# A nanobody against a DUF1330 domain-containing protein

Target, a DUF1330 domain-containing protein from Alphaproteobacteria: MSVNLENHVALEKLMACYGDGSDGTAPTPEVWAHIFERDDTAPLTLINFFKLRDIAAYPAPKDAPAPALSGQEAFNRYAAVSMPTMQSVGGRFLHMGPFEGMFCGSKEAWDLIVVGAYPNTKALISLVSNEDYISAYKHRRAACEKQKVYLSGLIS

Starting nanobody: DVQLVESGGGLVQAGGSLRLSCAASGFTSRNDVMYWGRQAPGKGREWVSGIDGGGDITAYASSVKGRFTISRDNAKNTLYLQMNNLKPEDTALYYCVKFDFFSALSRSSSGPFIYWGQGTQVTVSS

Co-folded model of the target and the binder:
């Protein structure tokens, strides 16, 4: 999937920072390609479901704080960076709240639901390309046992 | 009952400094994420700086990085923003925000997930 040279280079950089998404912690190459092919002026929404670990798990030992953090403490480290960064790119939080169970459908178990709105695709790309955000993403990975993130259009 | 009260705002000439404080009451804040935000006249709210519960991780909007320093004193339940080399574009109502992730995750909490202060005005004259 190659749209143009700039998008190919950007995709390669994002893949290097976040991986290929096979572990469910980041977008796959196909999802990144979709985002780059999207109308870059169209608003979008990410609907995040997080399940936190009791004890944060950092893949690289050099990244692991001592003493060990809870999943909540690690998520807080990510949030301390991601919240200012999201605002700086024009993002807004539409919802933040605890998961209270399924209203209907197959059973799922989560801890936290976060809904973020972006004025356009450029805002999302600016967020995930921000160096502070990239550096802090390890804390989100360490905090989360699993995550599920939906990409949706925003009704205007 | 959680309350956030900002202070330390005022009128200052460009290049000057101010130190904002946010006193938190009615809760323990050791593990809560806290933020400074601001709202300039005619503009939406802008997040300025964040700090994790332990004070180990800080972050800044690019417009203030290098000039502003966030800190917290968990023994006093107080959040600070040291603002140096102030510019006219820093003129805004500054407010603190607290996220109560423990309430969200415990399900025993009845309080709101996000708490906002009323704000303190900072005006930077040229």
């Amino acid at each position: 999937m190659s749209v143009n040279l700039e998008n190919h280079v950007a995709l390669e950089k994002l893949m290097a920072c976040y991986g290929d998404g096979s572990d469910g912690t980041a977008p796959t190459p196909e999802v990144w390609a979709h985002i780059f092919e999207r109308d870059d002026t169209a608003p979008l929404t990410l609907i995040n479901f997080f399940k936190l670990r009791d004890i944060a798990a950092y893949p690289a030992p050099k990244d692991a704080p001592a003493p060990a953090l809870s999943g909540q403490e690690a998520f807080n480290r990510y949030a301390a960076v991601s919240m200012p960064t999201m605002q700086s790119v024009g993002g807004r939080f539409l919802h933040m709240g605890p998961f209270e169970g399924m209203f209907c459908g197959s059973k799922e178990a989560w801890d936290l639901i976060v809904v973020g709105a972006y004025p356009n695709t450029k805002a999302l790309i600016s967020l995930v390309s921000n160096e502070d955000y990239i550096s802090a993403y390890k804390h989100r990975r360490a905090a989360c046992e699993k995550q599920k993130v939906y990409l949706s259009g925003l009704i205007s | 009952d959680v309350q956030l009260v900002e202070s330390g705002g005022g009128l200052v000439q460009a290049g000057g400094s101010l130190r904002l404080s946010c006193a938190a009451s009615g809760f323990t804040s050791r593990n809560d994420v806290m933020y400074w935000g601001r709202q300039a006249p005619g503009k939406g709210r802008e997040w300025v700086s964040g700090i994790d519960g332990g004070g180990d991780i800080t972050a800044y909007a690019s417009s203030v990085k290098g000039r502003f320093t966030i800190s917290r004193d968990n023994a006093k339940n107080t959040l600070y923003l040291q603002m140096n080399n102030l510019k006219p574009e820093d003129t805004a109502l500054y407010y603190c925000v607290k996220f109560d992730f423990f309430s969200a995750l415990s399900r025993s909490s009845s309080g709101p997930f996000i708490y906002w202060g009323q704000g303190t005005q900072v005006t930077v004259s040229s």

The site combined a helical stretch of the target, from Gln72 to Ser88, with strand residues including Met96 and Leu112. The nanobody's CDR1, CDR2 and framework lay along the helical part, while CDR3 reached the strands. Numbering is sequential along each chain, not an antibody scheme.

All structures and binding effects here were computed, and confirming them would take experiments. Swaps were always in the binder, and each design was compared with the reference, the best design so far.

## The CDR loops and the helical face

The first design, F102L/L105I, changed two CDR3 residues that touched target Gln72, with Leu105 also reaching target Leu52 and Asp111. It was predicted to bind more tightly and became the reference. Both new side chains kept Gln72, Ile105 lost Asp111, and binder Ser62 gained a backbone hydrogen bond to target Ser88. Neither swap could be credited alone.

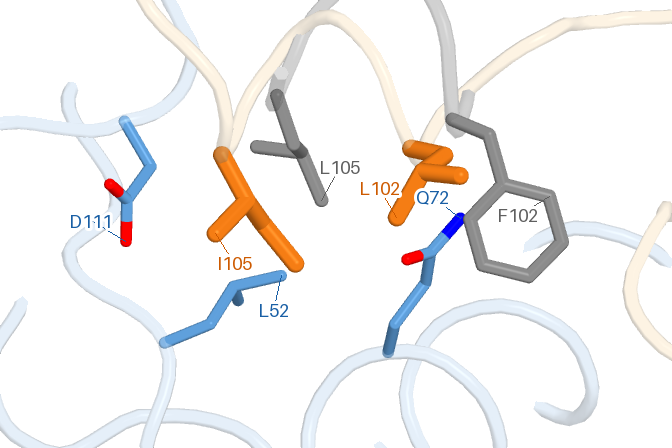
F102L/L105I near target Leu52, Gln72 and Asp111, with old side chains gray, new ones orange and target residues blue. Dashes in these pictures mark polar contacts in a single prediction; the discussion ignores those that don't recur across predictions.

In CDR2, I57L/A59R replaced residues resting against target Arg77 and Val81, respectively. The predicted effect was strongly negative. No reliable complex emerged, perhaps because arginine could not fit where alanine had sat.

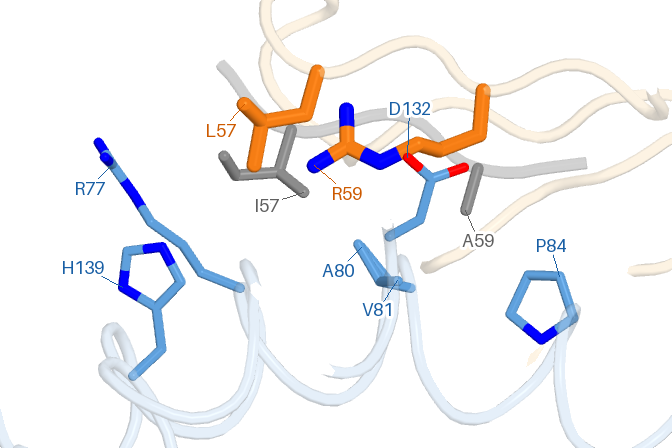
I57L/A59R near target Arg77, Val81 and Pro84.

N31H/D32Q/S103A altered Asn31, which had a backbone hydrogen bond to target Asn76, and two residues that grazed target Asn76 and Pro98. The swaps were predicted to be tolerated, without gain, and were not kept. His31 only brushed target Glu73 and Asn76, and the other two made no lasting contact, suggesting that the original contacts contributed little.

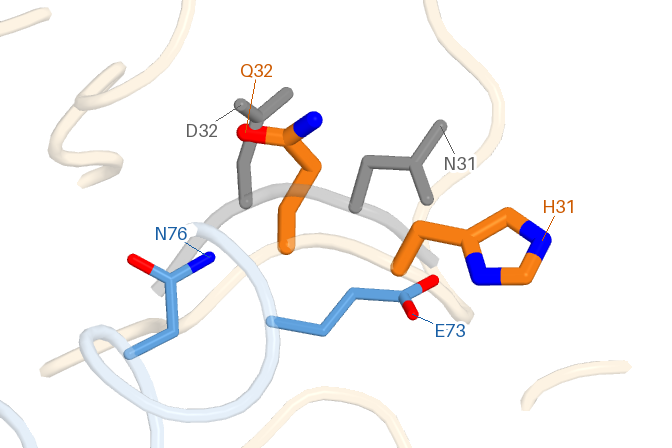
N31H/D32Q beside target Glu73 and Asn76.

R30E reversed the charge of a CDR1 residue with no stable target contact. Predicted binding was essentially unchanged, and the reference stood. Glu30 also stayed clear of the target, which probably explained the indifference.

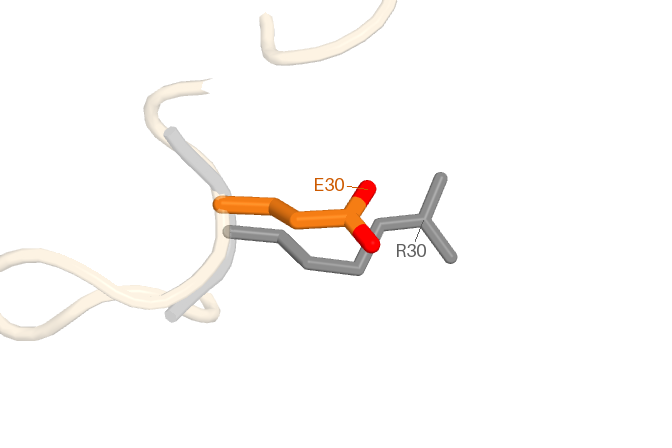
R30E, with no target residue close enough to draw.

D56T replaced a CDR2 aspartate that formed a salt bridge with target Arg77. This swap was predicted to weaken binding. Threonine still touched the arginine but could not pair with its charge, the likely cause of the loss.

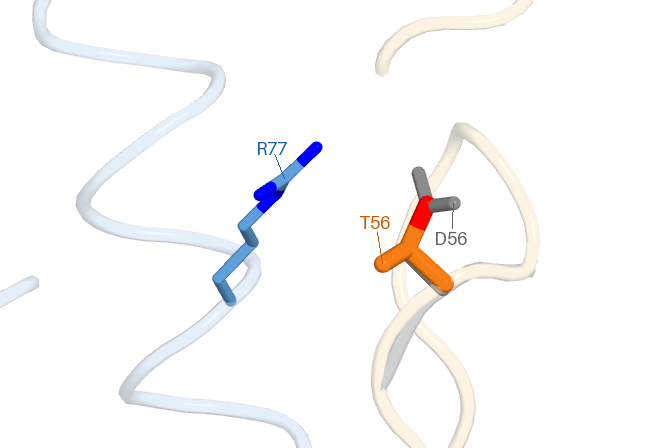
D56T beside target Arg77.

## The hydrophobic center and its rim

F101Y added a hydroxyl to a CDR3 ring lying against target Gln72, Ala79 and Leu112. The design was expected to be a much weaker binder. Tyrosine instead touched target Phe75 and hydrogen-bonded to Asn76. The new bond apparently could not repay the lost nonpolar packing on Ala79 and Leu112.

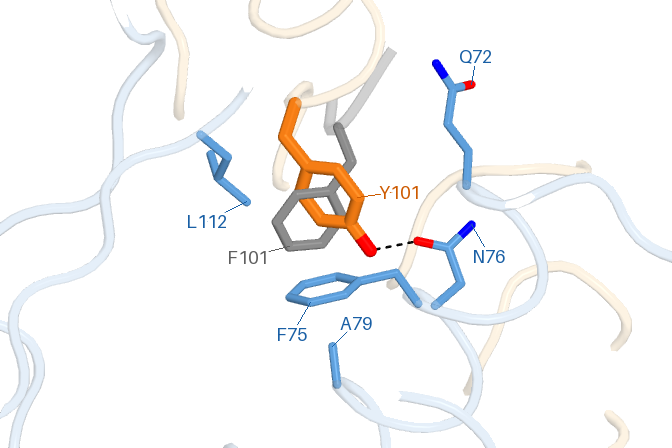
F101Y among target Phe75, Asn76, Ala79 and Leu112.

Y35W/F99H/L102V involved Tyr35, which hydrogen-bonded to the backbone of target Ala79 and touched Met83. Binder Phe99 lay on target Met83 and Met96, and Leu102 on target Gln72. The combination was predicted to be severely damaging. It gave no dependable binding geometry, possibly owing to extra bulk at 35 or polarity beside the methionines.

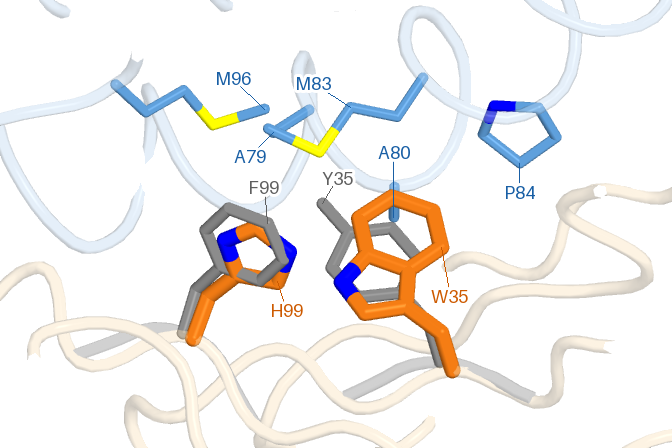
Y35W/F99H near target Ala79, Met83 and Met96.

R107K changed a CDR3 arginine that only skimmed the target's Phe99. The predicted effect was neutral, and the swap was not adopted. Lysine found no steady partner, consistent with a peripheral position.

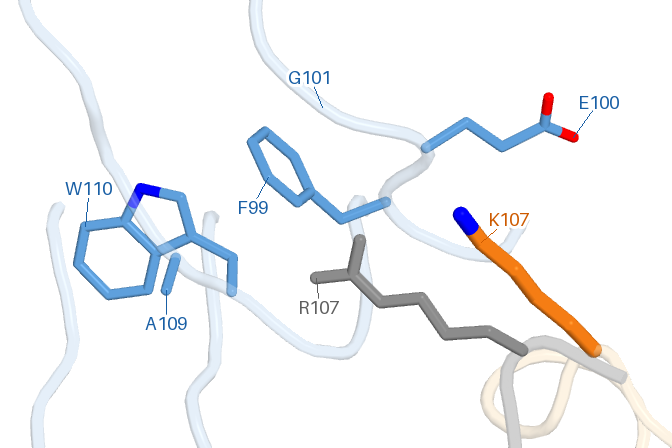
R107K near target Phe99, Glu100 and Trp110.

Y35S removed the ring that met target Ala79 and Met83. It was predicted to weaken binding greatly, and the nanobody could not be placed with confidence. Serine was probably too short either to fill the space or to bring its hydroxyl to the Ala79 backbone.

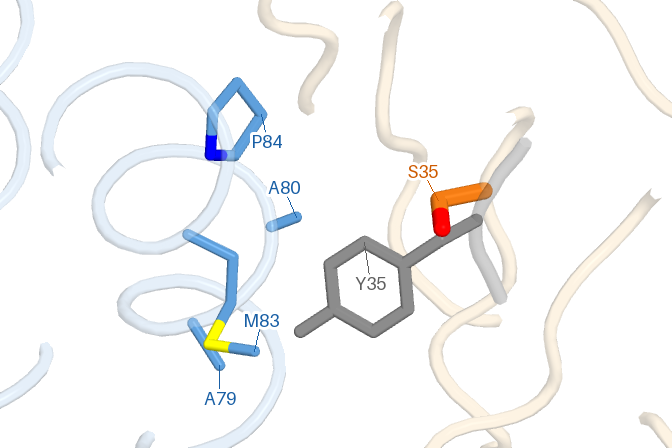
Y35S facing target Ala79, Ala80, Met83 and Pro84.

In CDR1, N31F/V33P changed two neighbors of target Asn76, of which Val33 also touched Ala80. This design was predicted to bind far more weakly. Phe31 kept the backbone hydrogen bond and reached target Glu73, while Pro33 lost Ala80. Proline may have strained the loop, though its effect was not isolated.

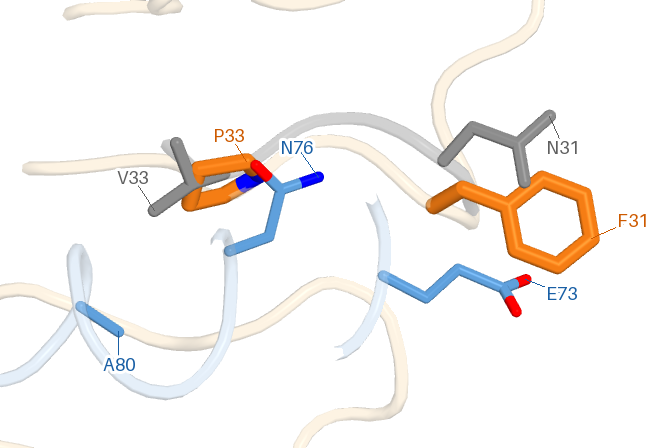
N31F/V33P beside target Glu73, Asn76 and Ala80.

## Target Arg77 and the strand surface

I57V trimmed one carbon from a CDR2 residue leaning on target Arg77. The swap was predicted to be advantageous and entered the reference. Valine kept that contact, while binder Trp47 traded a backbone hydrogen bond with target Gln87 for packing. These contacts did not clearly explain the gain.

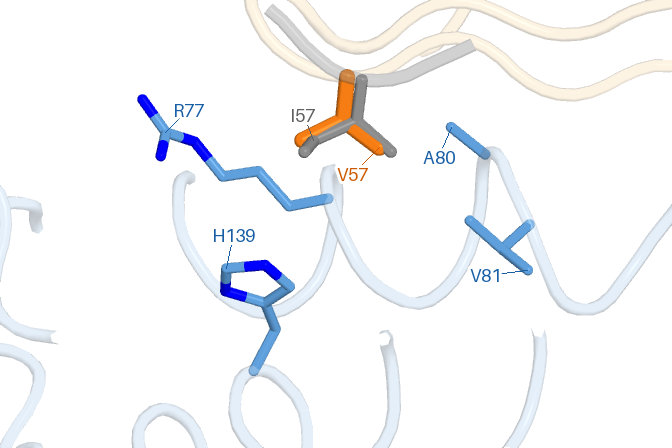
I57V near target Arg77, Val81 and His139.

R30E/F99M/A104N changed the noncontacting Arg30, the ring on target Met83 and Met96, and an alanine against target Pro98. The predicted effect was positive, and all three swaps were carried forward. Met99 retained both methionine contacts, Glu30 and Asn104 had no steady partners, and binder Trp47 regained its hydrogen bond. Since R30E alone had appeared neutral, a better fit by flexible methionine was plausible, although A104N may have contributed.

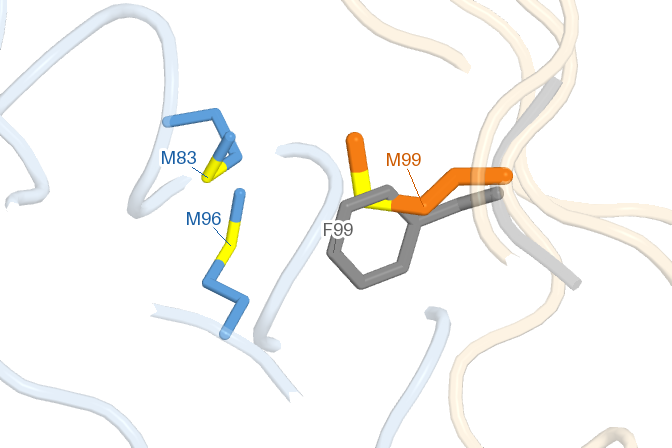
F99M against target Met83 and Met96.

N31D/I51Q/N104W replaced the asparagine bonded to target Asn76, an isoleucine grazing target Ala80, and the unengaged Asn104. A much weaker binder was expected. Trp104 reached target Gly97 and Pro98, and Gln51 still grazed Ala80, but Asp31 sat against target Glu73. Charge repulsion was one likely cost, and polarity at 51 may also have disturbed the nanobody's own packing.

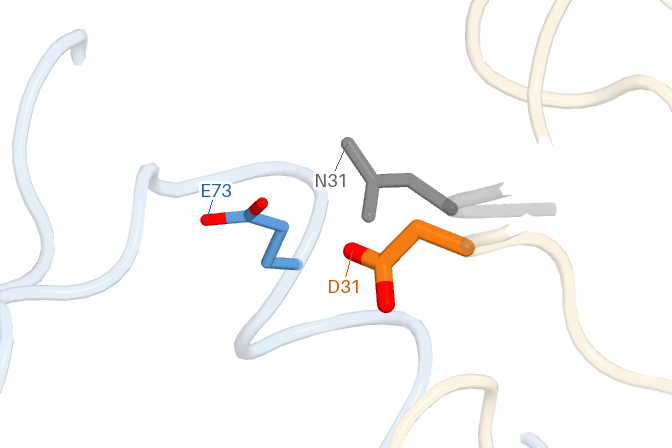
N31D beside target Glu73.

D52S/A59V/F113S altered a second salt bridge to target Arg77, a contact with Val81, and a ring covering target Met96, Gly97 and Leu112. Together the swaps were predicted to be very damaging. Ser52 touched Arg77 without the bridge, Val59 kept Val81, and Ser113 hardly reached Met96. Losing both charge pairing and nonpolar cover probably outweighed new hydrogen bonds elsewhere.

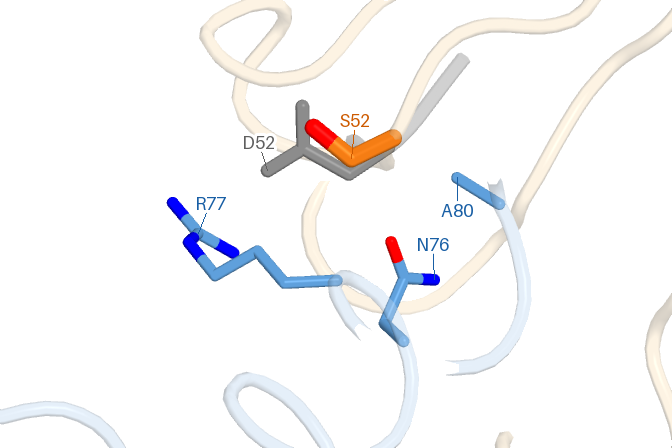
D52S near target Asn76, Arg77 and Ala80.

N31L/D52E changed the residues bonded to target Asn76 and Arg77, respectively. The pair was predicted to weaken binding sharply. Both bonds survived and Leu31 touched target Glu73, but binder Tyr35 and Asp56 lost packing on Ala79 and Arg77. The longer acid may have displaced its neighbors, although the contacts hardly explained so large a drop.

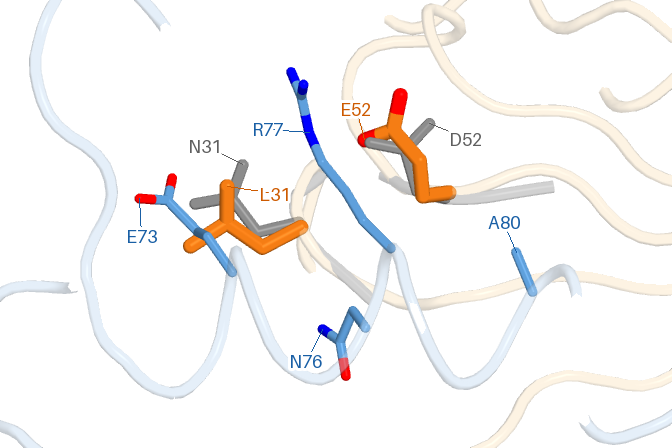
N31L/D52E near target Glu73, Asn76 and Arg77.

D56Y/I114V replaced an aspartate paired with target Arg77 and an isoleucine at the edge of target Met96. The design was predicted to bind more weakly. Val114 made no stable contact, and Tyr56 touched Arg77 without a salt bridge. As with D56T, the missing charge was the likely reason.

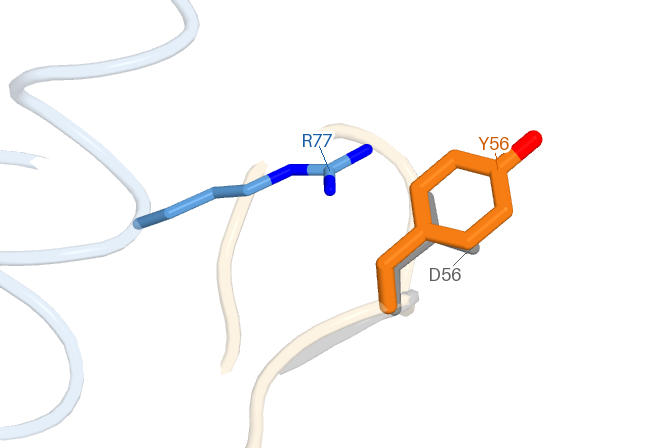
D56Y beside target Arg77.

D52L/D56A/N104I put nonpolar side chains in place of both acidic partners of target Arg77 and the free Asn104. The predicted effect was large and negative. No trustworthy bound arrangement was found, plausibly because the arginine had lost both countercharges.

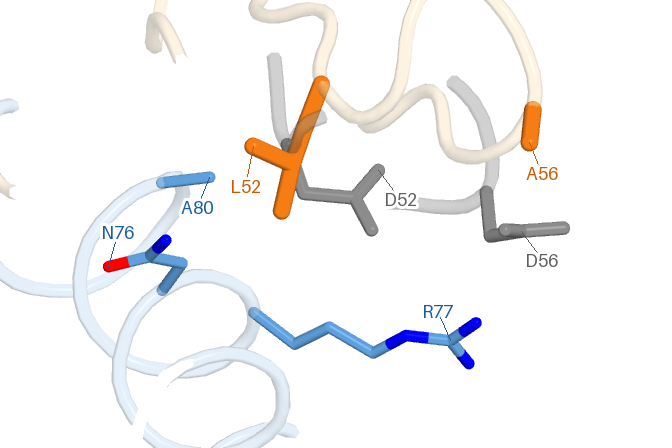
D52L/D56A around target Asn76, Arg77 and Ala80.

N31H/D52Y/F101W changed the partners of target Asn76 and Arg77, along with the ring then lying on target Phe75, Ala79 and Leu112. The combination was predicted to be tolerated but no better, so the reference stayed. Trp101 kept those three contacts, added target Met96 and hydrogen-bonded to Asn76, while His31 reached target Leu69 and Glu73. Tyr52 lay against Asn76 and Arg77 without a salt bridge, a loss that the added packing may have offset.

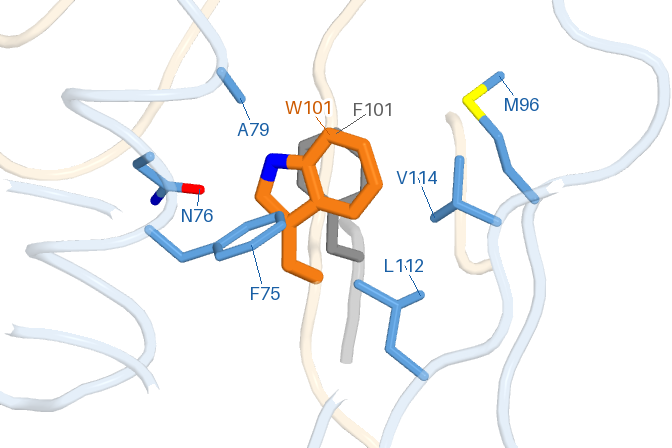
F101W among target Phe75, Asn76, Ala79, Met96 and Leu112.

## The whole interface

The best design carried R30E/I57V/F99M/F102L/A104N/L105I. It had a confidently modelled interface and was expected to be a much stronger binder than the starting nanobody.

Final sequence: DVQLVESGGGLVQAGGSLRLSCAASGFTSENDVMYWGRQAPGKGREWVSGIDGGGDVTAYASSVKGRFTISRDNAKNTLYLQMNNLKPEDTALYYCVKMDFLSNISRSSSGPFIYWGQGTQVTVSS

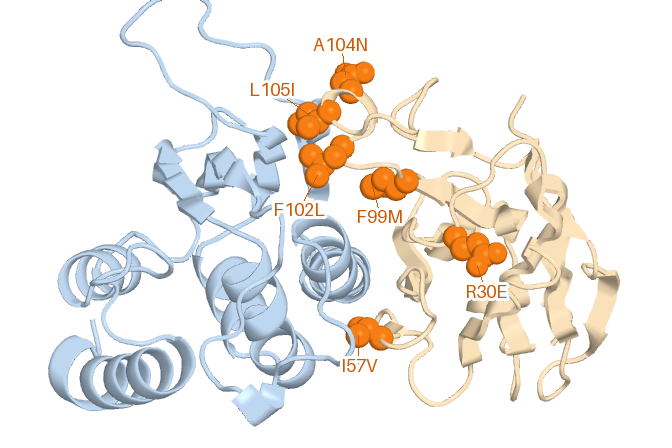
The final complex, with the target pale blue, the binder pale orange and side chains that differ from the start as orange spheres.

The predictions favored nonpolar cover over target Ala79, Met83, Met96 and Leu112. The binder supplied it through Tyr35, with its hydrogen bond to the target backbone, and Phe101, supported by Met99 and Phe113. Serine at 35 and tyrosine at 101 were strongly disfavored, whereas tryptophan at 101 was tolerated in combination.

Around target Arg77, the predictions favored aspartate at binder position 56 and valine at 57. Aspartate at 52, alanine at 59 and valine at 33 looked safest, though these were only changed alongside other residues. The aliphatic pair Leu102 and Ile105 suited the rim, and positions 30 and 107 appeared permissive. The likely things to avoid were an acid facing target Glu73, leaving Arg77 without a countercharge, and giving up central nonpolar packing for a hydrogen bond.